A tryptophan on one of the target's helices marked this binding site, with tyrosine-bearing strands and lysine-rich loops nearby. The target was a bacterial JAB domain-containing protein, or possibly one domain of it, and the binder was an 85-residue miniprotein. Every structure and binding effect described here, however plausible, was computed rather than measured.

Target sequence: MQEKRIKYIEFSDSLRSLKIYASAIKTFRKYRPEKSNSESGGILLGYVYNRYDEIIKATAPTCLDHRAPFSFIRSKIPAQRKINISWKKSKGCLIYLGEWHTHSEIDPTPSSTDIEMIEKTFKETKMEIDCLYLVIIGLNNTYWVGRKSSKGLVELTKIN

Starting binder: SIYDLLDGPIDDEVIVRIIREMHENLSLDEKVEFIIEFYRRHPDKIPELVKFILEKDADVPLAVLRLSLAGIDPSEAENPSVELN

In silico complex, binder last:
């Protein structure tokens, strides 16, 4: 009988890695594209370390969000409230790291609209860090994961 | 207790021992609380603590280090700097 362990999925590029923990993955699976005709999404919260980042929480869609078959637009006010609460409870350590949403496809690459959204968010959000993660959940438990920085949007590769 | 290390002078040898004790014995929440107490007792030594944490690649959230370097007690900070669009 194997002992249960805390599980995460790790993604990386040549510069930095990202660990996405089971606590966030549970939200992705609850709202996976097989569950709805409309896209789901929310924000990502986590910890920043010297050489890597951790996503601990993905927020669920709210009633104020715009949800359609090929579109998800996260509402500002509920997301900002969750950022503020999580930040205070964690003494500033649990912070806004990015955005997630679903695509009804096996290869959930970002659309041009998704790219415009993350570029606008990166430009217009006053952030505590110099990058922003985008996580797209596809059919059959597939992922597209990227990091937006001043150098552009790069796809991260799953490791282990 | 690791807190006993804060009762005397803080030199490099003490900081190295603090980092080892944090890594080996403290959870994330305990590390954060210890750094807050370090800040309260030895605010002048925070830059040296942060230098060693980064050099040793100790797993401490950068947010508590940034607040402490800015002279902000992390337990007393009121609002995040993040403002969504």
């Amino acid at each position: 009988m194997q002992e249960k362990r805390i599980k995460y999925i790790e993604f990386s590029d040549s510069l930095r890695s990202l660990k996405i923990y089971a606590s966030a993955i549970k939200t992705f699976r609850k709202y996976r594209p097989e569950k709805s005709n409309s896209e789901s999404g929310g924000i990502l919260l986590g910890y920043v370390y010297n050489r890597y980042d951790e996503i601990i929480k993905a927020t669920a869609p709210t009633c104020l969000d715009h949800r359609a078959p090929f579109s998800f637009i996260r509402s500002k006010i509920p997301a900002q409230r969750k950022i503020n609460i999580s930040w205070k409870k964690s003494k500033g350590c649990l912070i806004y790291l990015g955005e997630w949403h679903t695509h009804s496809e096996i290869d959930p690459t970002p659309s041009s609209t998704d790219i415009e959204m993350i570029e606008k968010t990166f430009k217009e959000t006053k952030m505590e860090i110099d990058c922003l993660y985008l996580v797209i959940i596809g059919l059959n438990n597939t992922y597209w994961v990227g990091r937006k920085s001043s150098k552009g949007l790069v796809e991260l590769t799953k490791i282990n | 207790s690791i807190y006993d290390l804060l009762d005397g002078p803080i030199d490099d040898e003490v900081i190295v021992r603090i980092i080892r004790e944090m890594h080996e014995n403290l959870s994330l929440d305990e590390k954060v609380e210890f750094i807050i107490e370090f800040y309260r007792r030895h605010p002048d030594k925070i830059p040296e603590l942060v230098k060693f944490i980064l050099e040793k690649d100790a797993d401490v959230p950068l947010a508590v280090l940034r607040l402490s370097l800015a002279g902000i007690d992390p337990s007393e900070a009121e609002n995040p700097s993040v403002e969504l669009n």

In the starting model, the binder's Leu62 paired backbones with the target's Val48, and its tail ran from the target's Trp87 across Ile83 and Tyr96 to Lys126. Each step made a few changes to the best design so far.

In the first step, V60D/N79E was predicted to impair binding severely. The binder's loop residues Val60 and Asn79 had only grazed the target, the former at Val48 and Tyr49 and the latter at Trp87. The variant had no reliable pose. Placing acids beside nonpolar groups may have been costly, but there were no new contacts to test that idea.

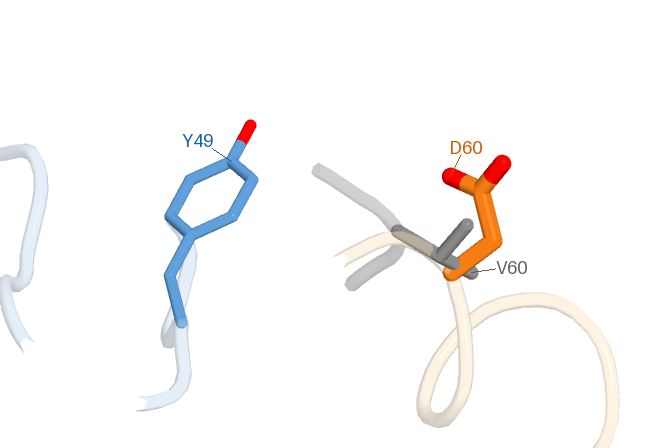
V60D beside the target's Tyr49, with the old side chain gray, the new one orange and the target blue. Throughout, dashed lines are the polar contacts of just the one model drawn; the discussion ignores those that don't recur across predictions.

Versus the starting design, V60Y/N79S was predicted to bind far worse. The same binder positions received uncharged residues and again gave no trustworthy pose, so charge alone could not explain both results. One or both of the original residues may have helped shape the binder's loops.

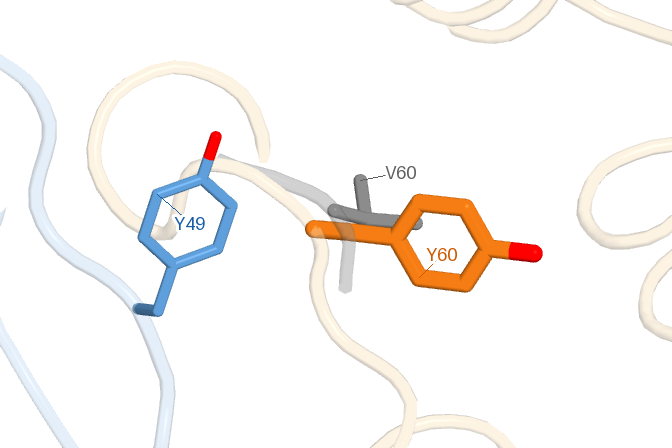
V60Y beside the target's Tyr49.

For Y39F/A63F, the computed verdict was also far worse. Binder position 39 made no lasting target contact in either form. Ala63, on the binder's fifth helix, had brushed the target's Gly92 and Cys93, whereas phenylalanine pressed against Val48, Ile95, Glu128 and Ile129. Despite the extra contact, the ring may have been too bulky, though the tyrosine's lost hydroxyl could also have mattered.

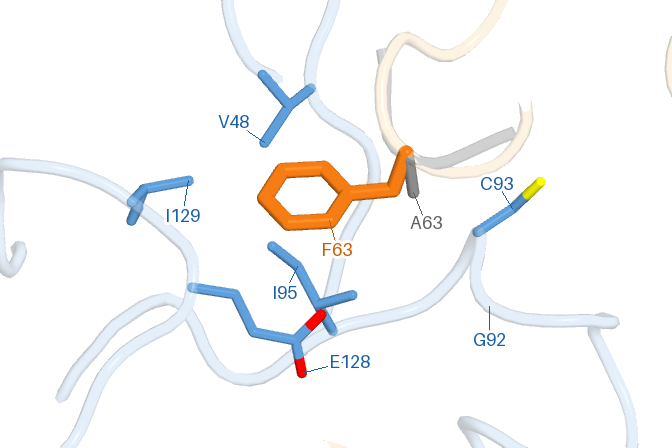
A63F among the target's Val48, Gly92, Cys93, Ile95, Glu128 and Ile129.

Given D57Y/E78S, the variant was expected to fall far short of the starting design. The binder's loop residue Asp57 had formed a salt bridge with the target's Arg51, but tyrosine only skimmed Asn50 and Arg51. Binder position 78 stayed at the fringe of the target's Trp87 and Lys88. The binder's Asp59 also stopped packing against the target's Tyr52, suggesting that a large ring unsettled this polar corner.

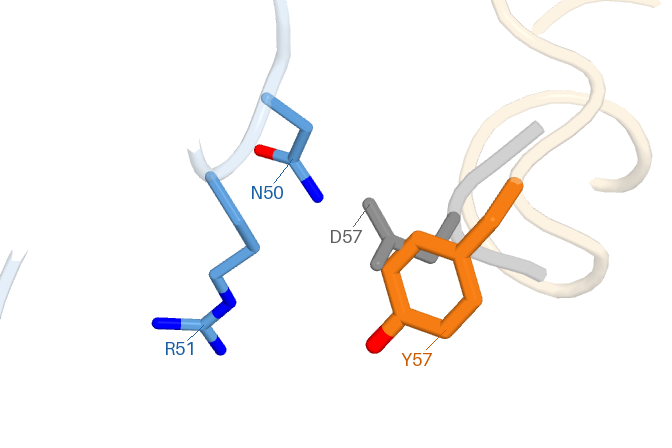
D57Y near the target's Asn50 and Arg51.

With D57N/V64F/S81D, the binder was predicted to bind better, and this became the best design so far. Its Asn57 gave up the salt bridge but stayed against the target's Arg51 and hydrogen-bonded to Asn50. Phe64 rested on the target's Cys93, as valine had. In the tail, Ser81 had hardly engaged the target, while Asp81 formed a salt bridge with Lys126 and a backbone hydrogen bond to Glu128. The binder's Pro61, Ala63 and Leu67 also settled against the target's Tyr47, Ile95 and Trp87, respectively. No single change could be given the credit.

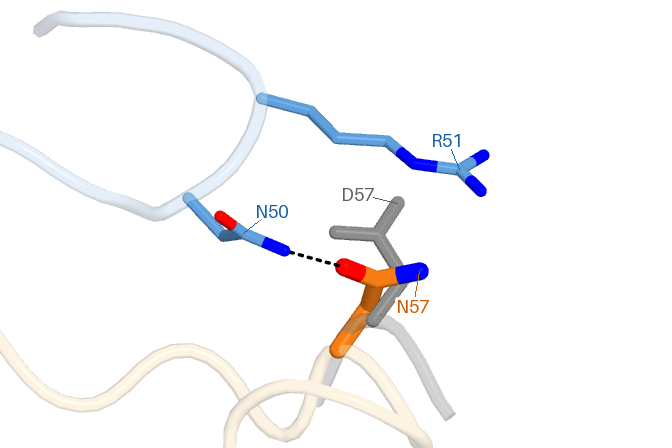
D57N beside the target's Asn50 and Arg51.

The D81E/E83K variant was predicted to keep about the same affinity and was not adopted. The binder's longer Glu81 lost aspartate's bonds to the target's Lys126 and Glu128, while its Asn85 gained a hydrogen bond to Glu124. The salt bridge therefore seemed dispensable, at least in this combination. Binder position 83 held Lys126 backbone to backbone, an interaction that survived the charge reversal.

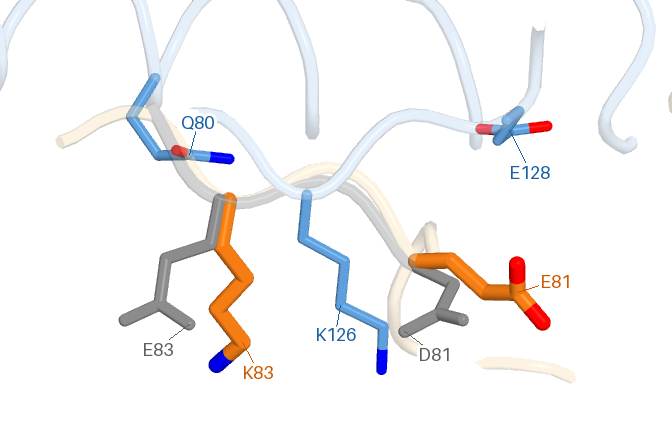
E83K and D81E near the target's Gln80, Lys126 and Glu128.

L28I/R66Q/P80F was expected to impair binding. The binder's helical positions 28 and 66 behaved as before, one lying against the target's Tyr47 and the other just reaching Glu128. Pro80, however, had nestled against the target's Asn84 and Trp87, and phenylalanine left them for a glancing contact with Lys126. The neighbouring Asp81 lost its salt bridge. Proline restricts the backbone, so its removal may have let the tail shift.

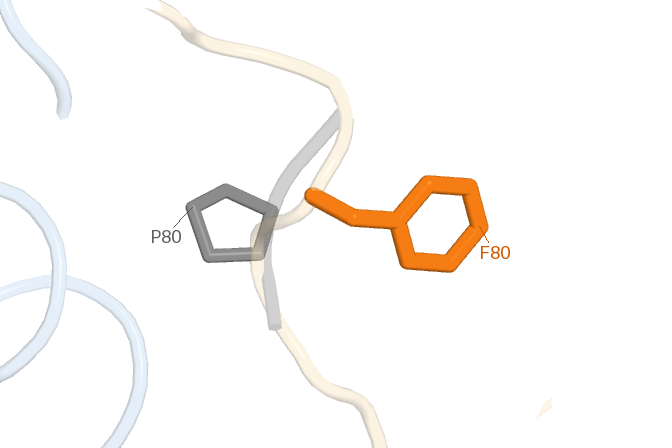
P80F, with the old binder laid onto the new pose and no target residue near enough to draw.

Versus the best design so far, L62I/L84A was modelled as a weaker binder. Ile62 preserved leucine's backbone pairing with the target's Val48 and its packing along Val48, Tyr49 and Asn50. The binder's Leu84 had sat among the target's Ala79, Gln80, Ile83 and Tyr96, with a backbone hydrogen bond to Gln80, but alanine merely grazed Lys76. Emptying that largely hydrophobic patch was the likelier cause, although the changes were not tried separately.

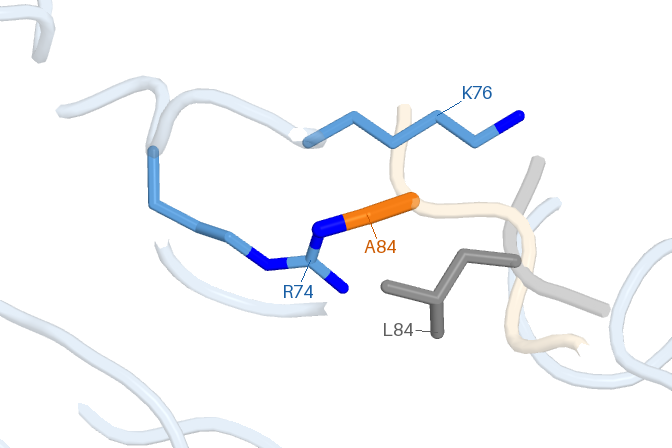
L84A near the target's Arg74 and Lys76, with the old binder laid onto the new pose.

For L62F/E83R, the prediction came out far worse than the best design so far. Both binder positions kept their backbone pairings, Phe62 with the target's Val48 and Arg83 with Lys126. Phe62, however, no longer lay against the target's Tyr49 and Asn50. Since position 83 had already accepted a positive charge, suspicion fell mainly on the rigid ring at 62.

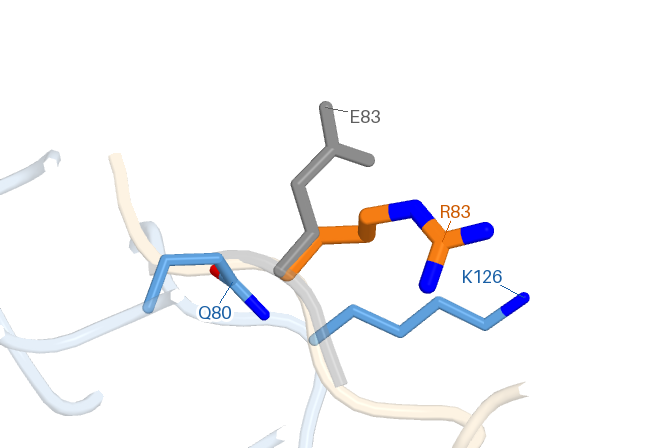
E83R near the target's Gln80 and Lys126.

Given N57E/A63L/D81N, the variant was expected to trail the best design so far by a wide margin. The replaced binder residues had engaged the target's Asn50 and Arg51, Ile95, and Lys126 and Glu128, respectively. No dependable pose emerged, so the cause stayed uncertain, although this was another loss involving a larger side chain at position 63.

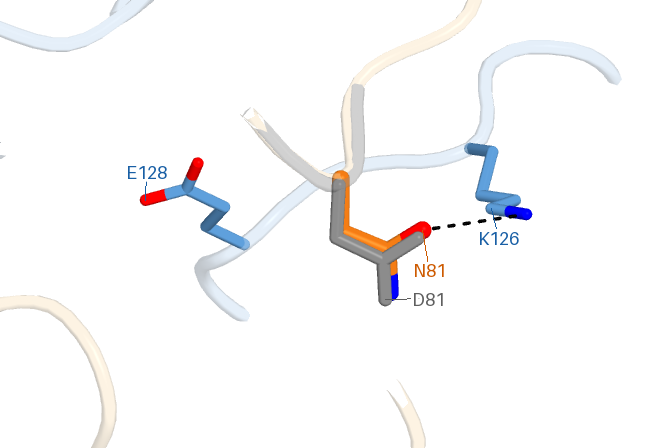
D81N near the target's Lys126 and Glu128.

With E33D/A63S, the binder was expected to bind better, and both changes were carried forward. On the binder's third helix, Asp33 kept the salt bridge that glutamate had by then formed with the target's Lys91. Ser63 retained alanine's contact with the target's Ile95 and added hydrogen bonding to the backbone of Gly92 and Cys93. A small hydroxyl plausibly satisfied that backbone without crowding it, though the shorter acid may also have contributed.

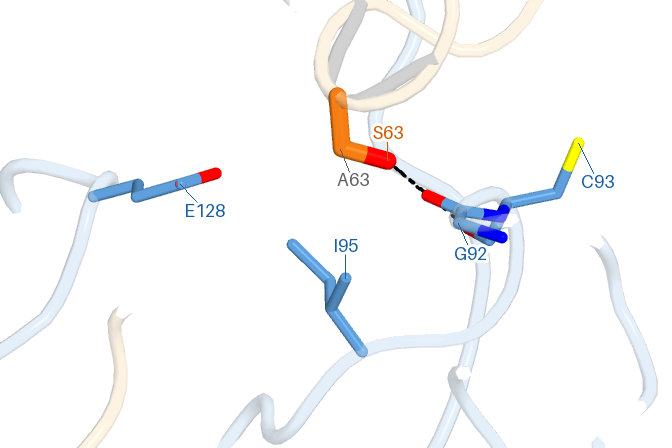
A63S among the target's Gly92, Cys93, Ile95 and Glu128.

The F64A/V82T variant was predicted to lose much of its affinity. The binder's Ala64 scarcely reached the target's Cys93, where phenylalanine had packed, and its Asp59 and Pro61 lost packing against the target's tyrosines. Thr82 kept valine's contacts with the target's Gln80, Ile83 and Tyr96, but brought a hydroxyl to a greasy surface. Either the lost bulk or the added polarity could have been responsible.

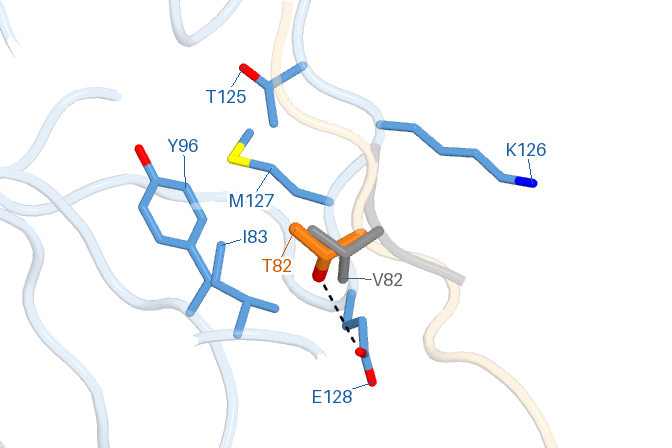
V82T near the target's Ile83, Tyr96 and the loop from Thr125 to Glu128.

H23K/E48Q/E83K made little difference to predicted binding and was not kept. Binder positions 23 and 48, both helical, had no persistent target contact before or after. Lys83 again preserved the backbone pairing with the target's Lys126. The binder's Asn57 lost its hydrogen bond to the target's Asn50 at no evident cost.

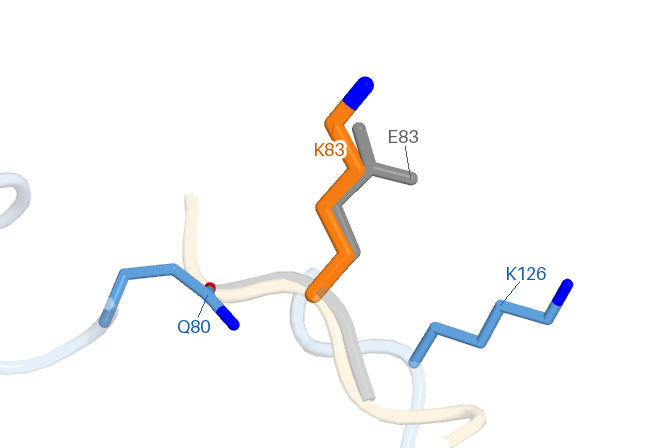
E83K near the target's Gln80 and Lys126.

Versus the best design so far, P47E/E48Q/S68A was predicted to bind about equally well and was set aside. None of these helical binder positions engaged the target steadily in either form, which probably explained the tolerance. Elsewhere, the binder's Leu28 picked up the target's Cys93, and its Asn57 again lost the bond to Asn50.

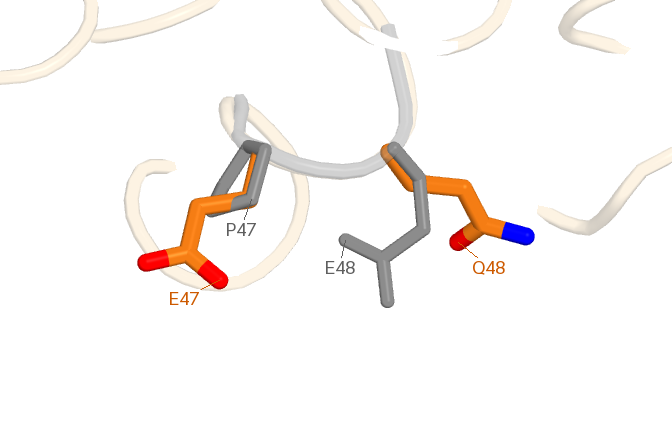
P47E and E48Q, with no target residue near enough to draw.

For P47E/E83K, the computed result was roughly equivalent, leaving the best design so far in place. The binder's Glu47 stayed off the interface, Lys83 still paired with the backbone of the target's Lys126, and the Asn57 hydrogen bond was absent again. Position 83 appeared to contribute mainly through its backbone.

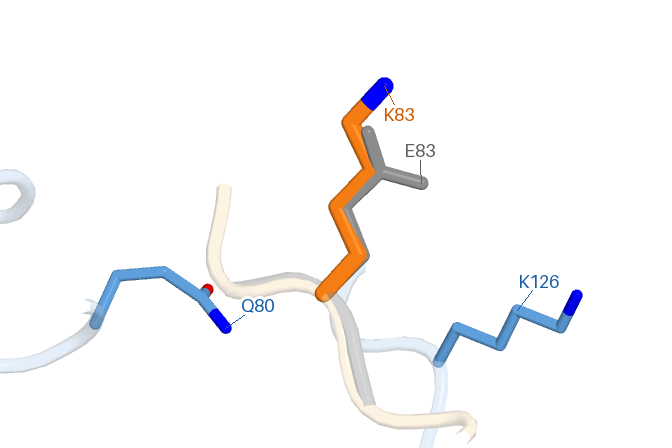
E83K beside the target's Gln80 and Lys126.

The overall best design carried E33D/D57N/A63S/V64F/S81D. It was predicted to bind far better than the start, with a confidently modelled interface.

Final binder: SIYDLLDGPIDDEVIVRIIREMHENLSLDEKVDFIIEFYRRHPDKIPELVKFILEKNADVPLSFLRLSLAGIDPSEAENPDVELN

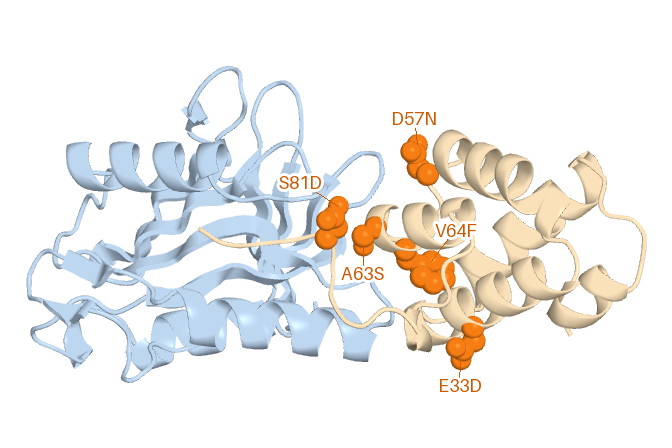
The whole final complex, with the target pale blue, the binder pale orange and side chains that differ from the start as orange spheres.

Although no change was tested alone, the predictions favored a binder with two main holds on this target. In the first, the binder's Leu62 paired with the target's Val48, a small Ser63 bonded to the backbone of Gly92 and Cys93, and Phe64 covered Cys93. In the second, the binder's Pro80 lay against the target's Trp87, while hydrophobic Val82 and Leu84 met Ile83 and Tyr96. Around these, the favored binder had short polar side chains: Asn57 by the target's Asn50 and Arg51, Asp33 by Lys91 and Asp81 by Lys126. Binder positions 23, 47, 48, 68 and 83 tolerated the substitutions in the evenly matched variants. The predictions argued against bulk at 57 or 63, an aromatic ring at 62 or 80, alanine at 64 or 84, added polarity at 82, and replacing Val60 and Asn79 together.